Binder mutations at a mixed greasy and polar site on a Ruegeria helix-turn-helix domain protein

The target is a helix-turn-helix domain-containing protein from Ruegeria sp., and its binding site poses a mixed chemical problem. Helices offer greasy side chains that a binder can cover, but a loop beside them carries polar and positively charged groups that need suitable partners of their own. The binder is a nanobody, a single antibody domain of 120 residues. Every structure and every binding effect described here is a computed prediction; nothing has been measured.

Target sequence: MSLRDLLPLSLREVADHAGAHIACAVALEFGGTVWRVPSHKTHPDAVRLRDLVGEAPVITLTLTLGGHSLDVPLARRAVVRWLAERGMGTTAIAARLHMTRSTVRRYMREGRG
Starting binder sequence: QVQLVETGGGLVQAGGSLRLSCAASGNFRGILARGWFRQAPGKQRELVAAIFDDGSTFYADSVKGRFTISRDNTKGSVYLQMNSLKPEDTAVYYCAAVIKSPSGGISFYWGRGTQVTVSS

Numbering runs sequentially along each chain and does not follow an antibody numbering scheme. On the target, I59, T60, T62, L63 and T64 lie in helical segments, as do E55 and A56. S39, H40 and K41 form a polar loop, and G66 sits in another loop. In the starting model, binder framework residue F37 packs against target T60 and L63, and framework residue L47 against I59. In CDR2, F52 covers H40, K41 and I59, D54 hydrogen-bonds to H40, the backbone of T57 hydrogen-bonds to K41, and F58 packs against E55, A56 and I59. In CDR3, V98 rests on L63, and F108 on L63 and T64.

The first mutant combines R34A in CDR1 with F52L in CDR2. R34 has no steady contact with the target, whereas F52 covers H40, K41 and I59. The predicted effect on the binder's hold on the target is tighter, and this double mutant becomes the parent sequence. A34 lightly touches L63, while L52 keeps K41 and I59 but loses H40. Removing an arginine that has no steady partner may help, but the two mutations are not separated.

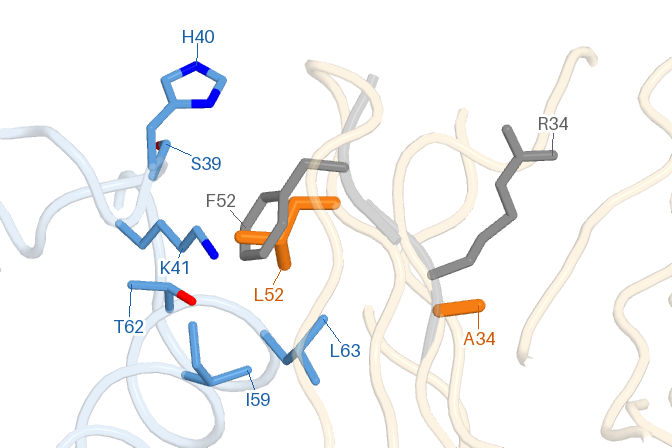
Close-up of F52L and R34A, with the old side chains gray, the new ones orange and target residues S39, H40, K41, I59, T62 and L63 blue. Throughout, dashed lines are the polar contacts of just the one model drawn; the discussion ignores those that don't recur across predictions.

The next mutant carries A33I, also in CDR1, where the small A33 grazes target L63. With A33I, binding is predicted to deteriorate sharply versus the parent sequence, which is kept. The model gives no reliable placement for I33. Isoleucine is much larger than alanine, so crowding is a plausible cause.

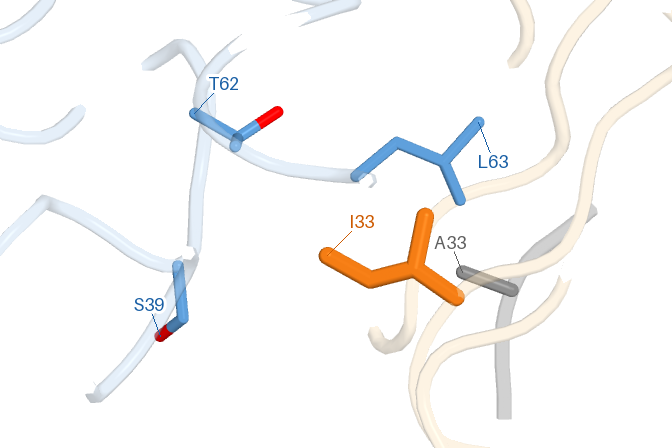
Close-up of A33I near target residues S39, T62 and L63.

Two tryptophans enter together in S56W and F108W. S56, in CDR2, lightly touches K41; F108, in CDR3, packs against L63 and T64. Predicted affinity shows a large decline from the parent sequence, which remains in place. Neither new side chain has a dependable modelled position. The added bulk may be hard to fit, but the pair does not show which tryptophan is responsible.

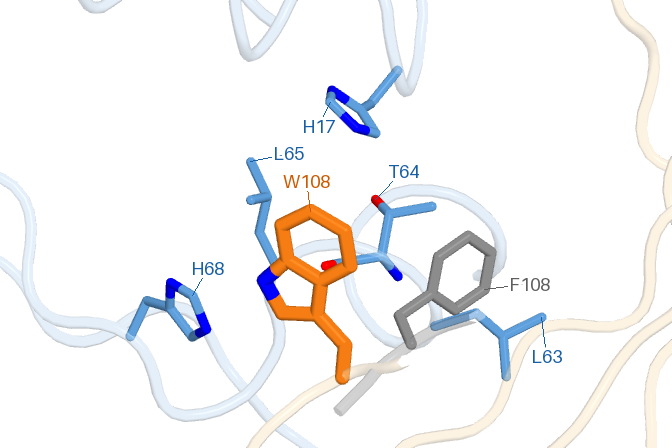
Close-up of F108W near target residues H17, L63, T64, L65 and H68.

T57W changes a CDR2 residue whose backbone hydrogen-bonds to target K41. The predicted effect on the binder's hold is neither tighter nor looser, and the parent sequence is retained. W57 keeps the same backbone bond. That contact does not rely on the side chain, which probably explains why the exchange is tolerated.

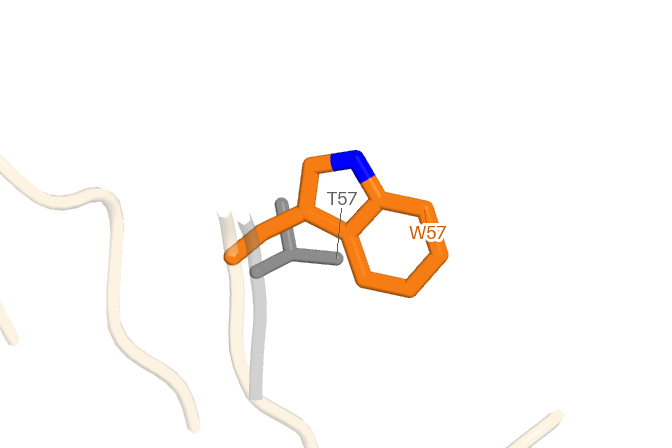
Close-up of T57W, with no target residue close enough to be drawn.

F58I replaces the CDR2 phenylalanine that packs against E55, A56 and I59. Binding is predicted to deteriorate severely versus the parent sequence, so F58 stays. The model cannot place I58 with confidence, and the contacts therefore offer no explanation.

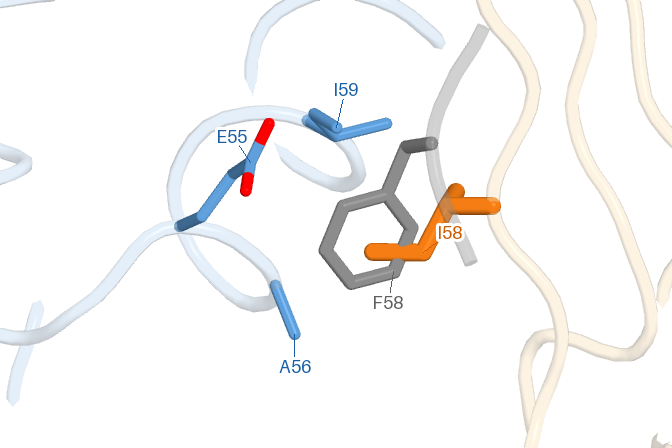
Close-up of F58I near target residues E55, A56 and I59.

Another mutant pairs A50I with F58N. A50 lightly touches I59 and L63, and F58 makes the packing contacts just described. Predicted affinity falls far below that of the parent sequence, which is unchanged. Neither replacement is placed reliably. Extra bulk at position 50 and the loss of a greasy ring at position 58 are both possible contributors, and the pair cannot separate them.

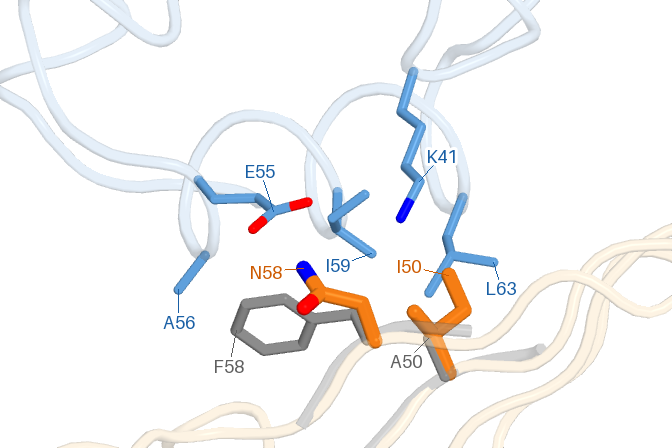
Close-up of F58N and A50I, laid onto the earlier design's pose, near target residues K41, E55, A56, I59 and L63.

L52F and S101L are tested together. L52 packs against K41 and I59, while S101, in CDR3, has no steady target contact. The predicted effect on the binder's hold is looser, and the parent sequence keeps L52 and S101. F52 regains H40 alongside K41 and I59, and L101 still finds no steady partner. The contacts do not explain the loss; an exposed greasy leucine could contribute, but its effect is not isolated.

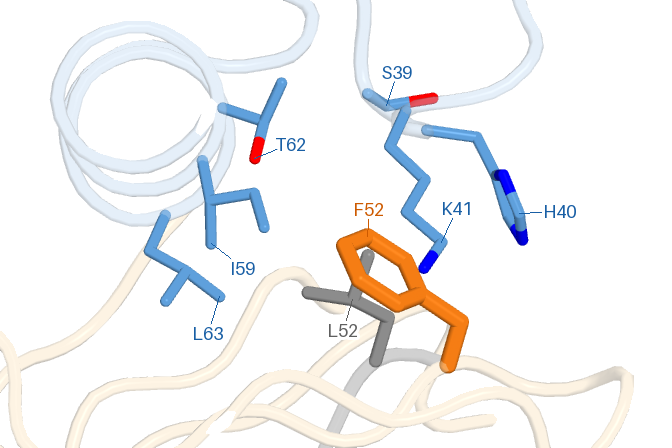
Close-up of L52F near target residues S39, H40, K41, I59, T62 and L63.

D54F and S56P alter two neighboring parts of CDR2. In the parent sequence D54 lightly touches H40, and S56 lightly touches K41. Binding is predicted to deteriorate greatly versus the parent sequence, which is not replaced. Neither F54 nor P56 has a trustworthy position. Losing the acidic group beside this basic loop may hurt, though the proline could equally be at fault.

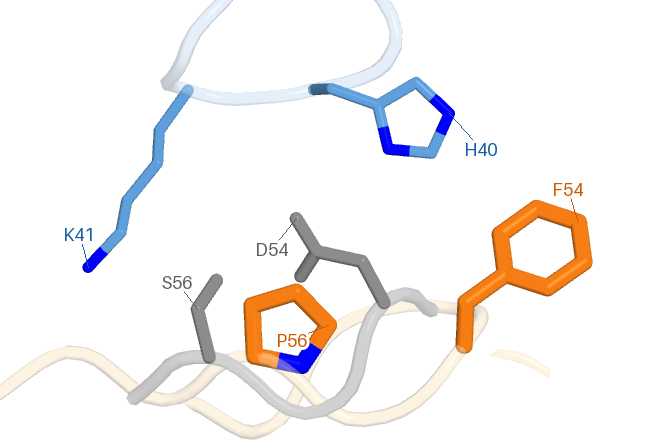
Close-up of D54F and S56P near target residues H40 and K41.

V98L lengthens a greasy CDR3 side chain that packs against target L63. Predicted affinity improves over the parent sequence, and V98L is carried forward. L98 now packs against G66 instead. Elsewhere, L52 gains T62, S56 packs more firmly on K41, and F108 reaches H17. The larger leucine probably lets the binder cover more of the surface.

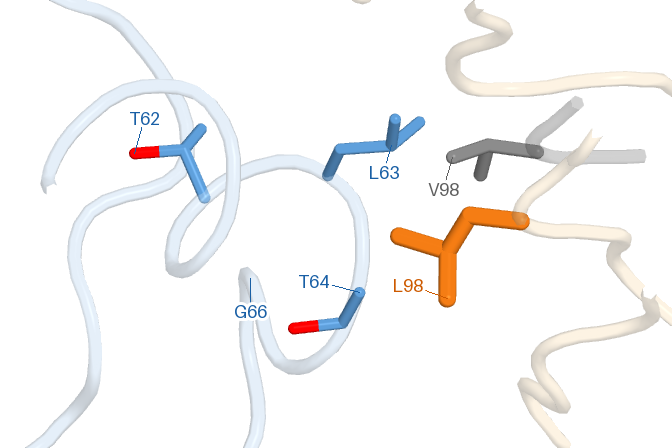
Close-up of V98L near target residues T62, L63, T64 and G66.

L52F returns, now with T57V. L52 packs against H40, I59 and T62, while the backbone of T57 bonds to K41. The predicted effect on the binder's hold is looser, so the parent sequence stands. F52 touches the same three residues, V57 keeps the backbone bond, and binder D53 gains a hydrogen bond to H40. Nothing in these contacts accounts for the decline.

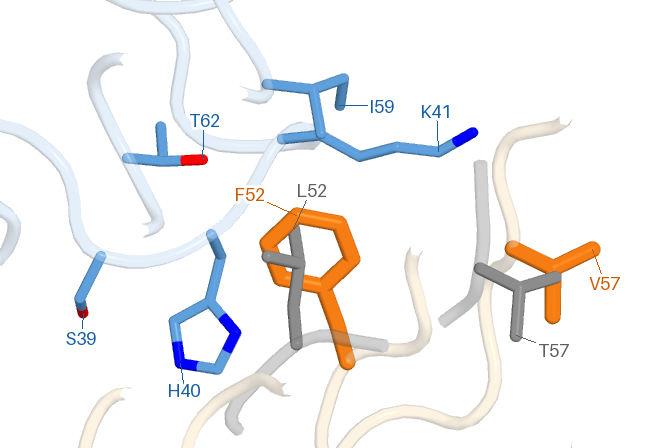
Close-up of L52F and T57V near target residues S39, H40, K41, I59 and T62.

F58L tests a leucine in place of the phenylalanine resting on E55, A56 and I59. Binding is predicted to deteriorate drastically versus the parent sequence, and F58 is kept. L58 has no reliable modelled position, so the cause remains open.

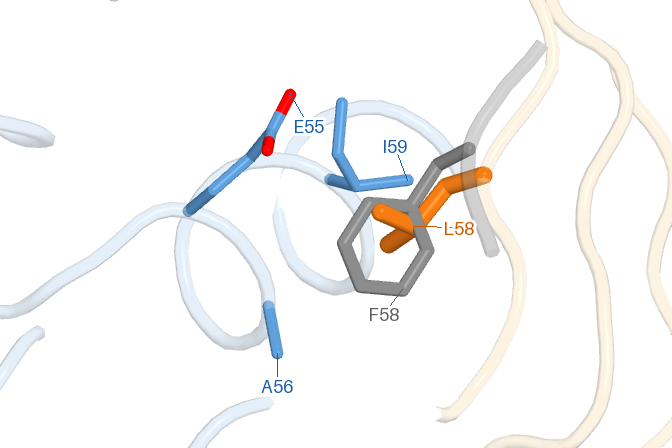
Close-up of F58L near target residues E55, A56 and I59.

F108Y adds a hydroxyl group to the CDR3 ring that packs against H17, L63 and T64. Predicted affinity drops far below the parent sequence, which goes forward unaltered. Y108 nevertheless packs against the same three residues, and L98 gains L63. The contacts do not explain so large a loss.

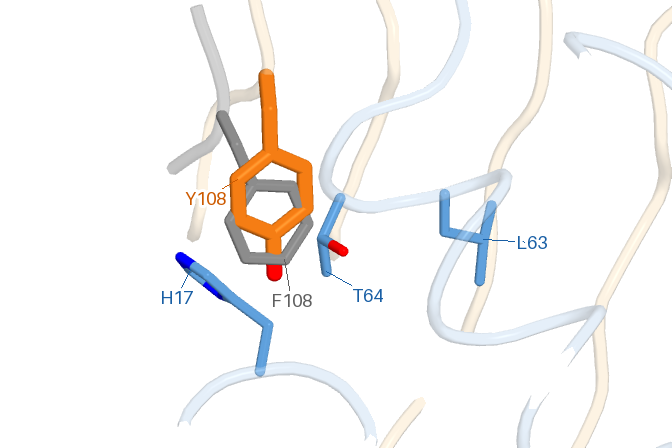
Close-up of F108Y near target residues H17, L63 and T64.

F58T puts a small polar side chain where F58 covers E55, A56 and I59. The predicted effect on the binder's hold is much looser, and the parent sequence persists. T58 still packs against E55 and I59 and gains a hydrogen bond to K41, while L47 takes up contact with A56. These exchanges look modest beside the size of the predicted loss, which they leave unexplained.

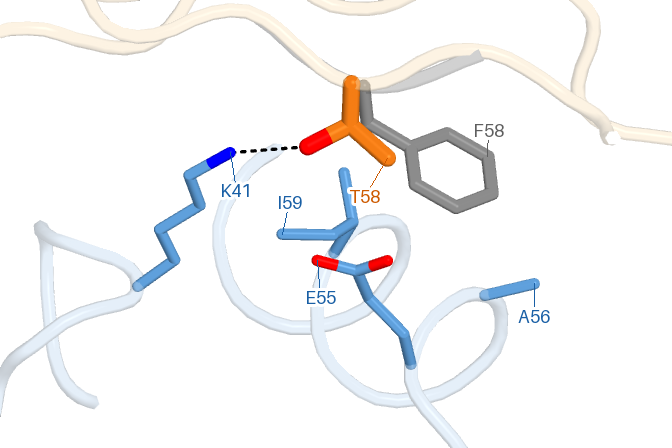
Close-up of F58T near target residues K41, E55, A56 and I59.

L52F appears again, this time with F108N. L52 packs against H40, I59 and T62, and F108 against H17, L63 and T64. Binding is predicted to improve over the parent sequence, and both mutations are adopted. F52 now covers H40, K41 and I59. The side chain of N108 hydrogen-bonds to the backbone of L63 and packs against T64. L47 gains A56, D54 bonds to H40, and L98 packs against S39, although S56 loses its packing on K41. Asparagine can form a side-chain hydrogen bond that phenylalanine cannot, which may help, but the gain belongs to the pair.

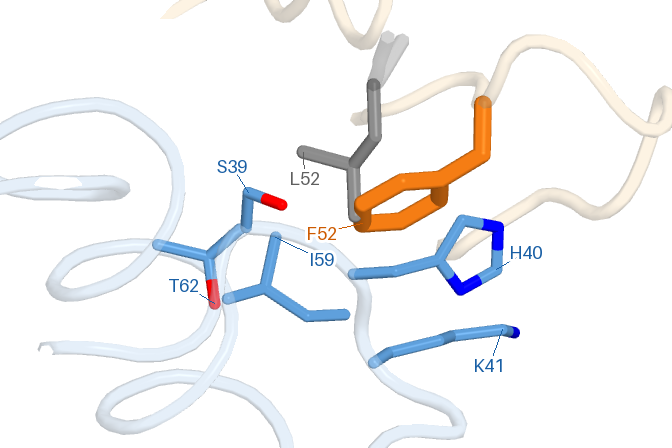
Close-up of L52F near target residues S39, H40, K41, I59 and T62.

S56D and F58W are introduced together. S56 lightly touches H40 and K41, and F58 packs against E55, A56 and I59. Predicted affinity shows no departure from the parent sequence, which is retained. D56 forms a salt bridge with K41, while W58 keeps the old contacts, adds packing on K41 and hydrogen-bonds to E55. The backbone bond from T57 to K41 disappears, however, and its loss may offset these gains.

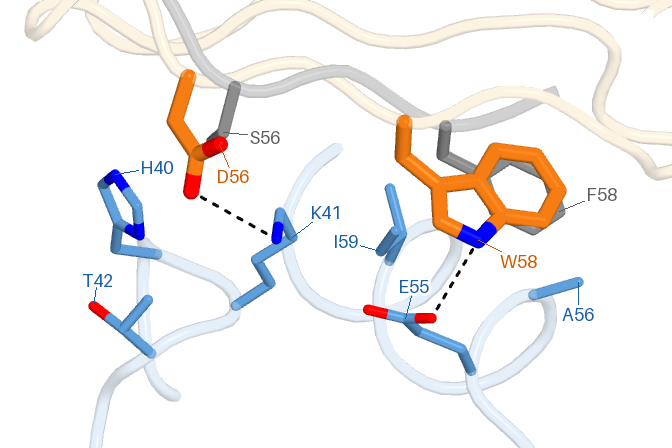
Close-up of F58W and S56D near target residues H40, K41, T42, E55, A56 and I59.

L98H replaces the greasy CDR3 side chain that packs against S39 and G66. The predicted effect on the binder's hold is much looser, so L98 remains in the parent sequence. H98 keeps both contacts and adds a hydrogen bond to S39, while N108 gains packing on L63 and a bond to the backbone of T64. Histidine is more polar than leucine and may pay a higher price for burial here.

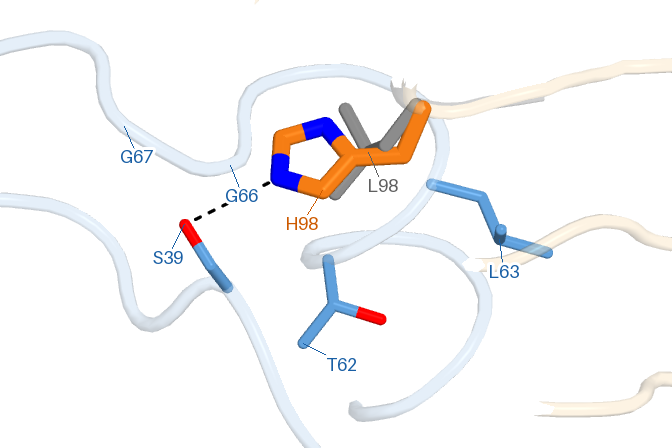
Close-up of L98H near target residues S39, T62, L63, G66 and G67.

F58G removes the whole side chain that covers E55, A56 and I59. Binding is predicted to hold steady versus the parent sequence, and F58 is kept. G58 only grazes K41, E55 and I59. So much lost packing would be expected to cost something, and the contacts do not show why it does not.

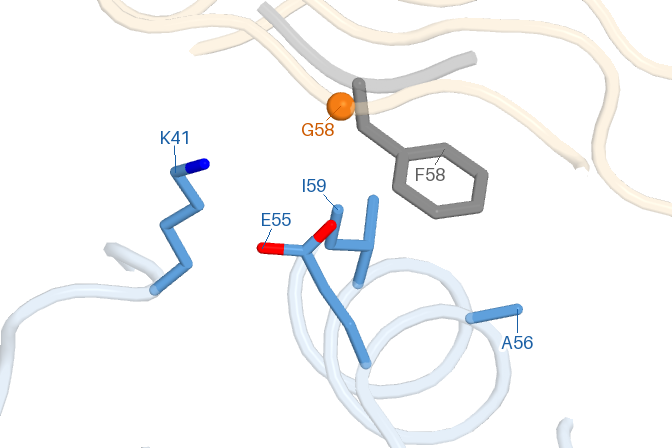
Close-up of F58G near target residues K41, E55, A56 and I59.

F58L is next paired with L98I. F58 packs against E55, A56 and I59, and L98 against S39 and G66. Predicted affinity shows a large decline from the parent sequence, which is maintained. L58 loses I59, and I98 shifts to S39, T62 and L63. S56 gains a hydrogen bond to K41 and N108 one to the backbone of T64, but the D54 bond to H40, the T57 backbone bond to K41 and the N108 packing on T64 all vanish. Those losses may contribute, though neither mutation can be blamed alone.

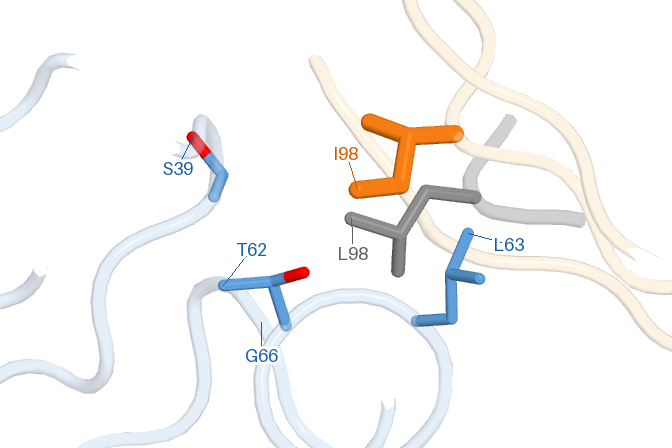
Close-up of L98I near target residues S39, T62, L63 and G66.

L98E places a negative charge where L98 packs against S39 and G66. The predicted effect on the binder's hold is looser, and the parent sequence keeps its leucine. E98 hydrogen-bonds to S39 but loses G66, while N108 gains packing on L63 and L65. Burying a charge without an opposite charge to pair with is a likely cost.

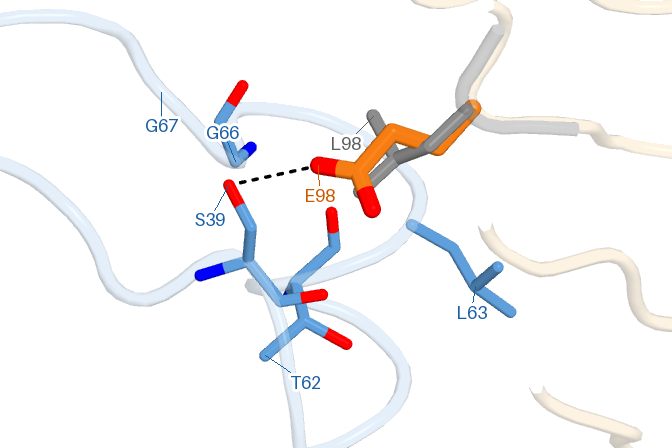
Close-up of L98E near target residues S39, T62, L63, G66 and G67.

The best design overall is therefore the parent sequence that emerges from the L52F and F108N mutant. It differs from the start by R34A, V98L and F108N, with F52 restored, and is predicted to bind far better than the starting design.

Final binder sequence: QVQLVETGGGLVQAGGSLRLSCAASGNFRGILAAGWFRQAPGKQRELVAAIFDDGSTFYADSVKGRFTISRDNTKGSVYLQMNSLKPEDTAVYYCAALIKSPSGGISNYWGRGTQVTVSS

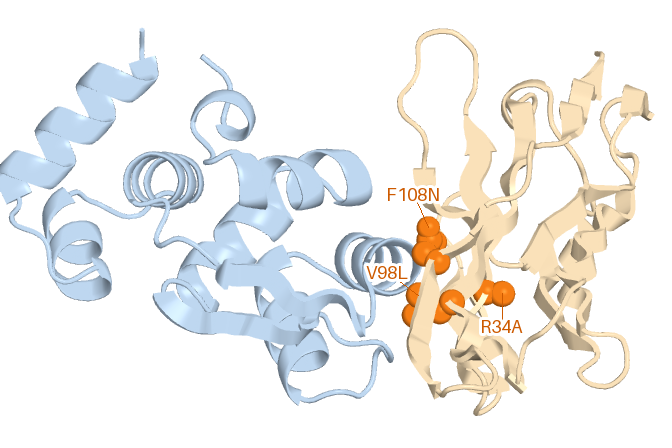
The whole final complex, with the target pale blue, the binder pale orange and the side chains that differ from the start shown as orange spheres.

What the predictions favor for this target is a greasy core with polar contacts around it. Framework residues F37 and L47 cover T60, L63, A56 and I59, and were never varied. Position 98 favors leucine: it improves on valine, while histidine and glutamate both weaken the modelled binding; isoleucine was tried only alongside F58L. Position 108 favors asparagine in the final setting, where it bonds to the backbone of L63, but it arrived with L52F, so its own share is unknown. Tyrosine is disfavored there, and tryptophan is suspect only as part of a pair.

At position 52, phenylalanine and leucine both appear in improved designs, and no mutant isolates either, so a greasy side chain over I59 is the safest reading. D54 is worth keeping for its bond to H40, with the caution that its only replacement came with S56P. At position 57 the backbone bond to K41 matters more than the side chain, since tryptophan is tolerated. Position 58 resists a simple rule: isoleucine, leucine and threonine are strongly disfavored in earlier parent sequences, yet glycine alone, and tryptophan paired with S56D, hold steady in the final one. Phenylalanine remains a sound default. Alanine suits position 33 better than isoleucine, and alanine at position 34 belongs to a favorable pair. The predictions advise most clearly against bulk at position 33 and against polar or charged groups at position 98, even when they gain a hydrogen bond.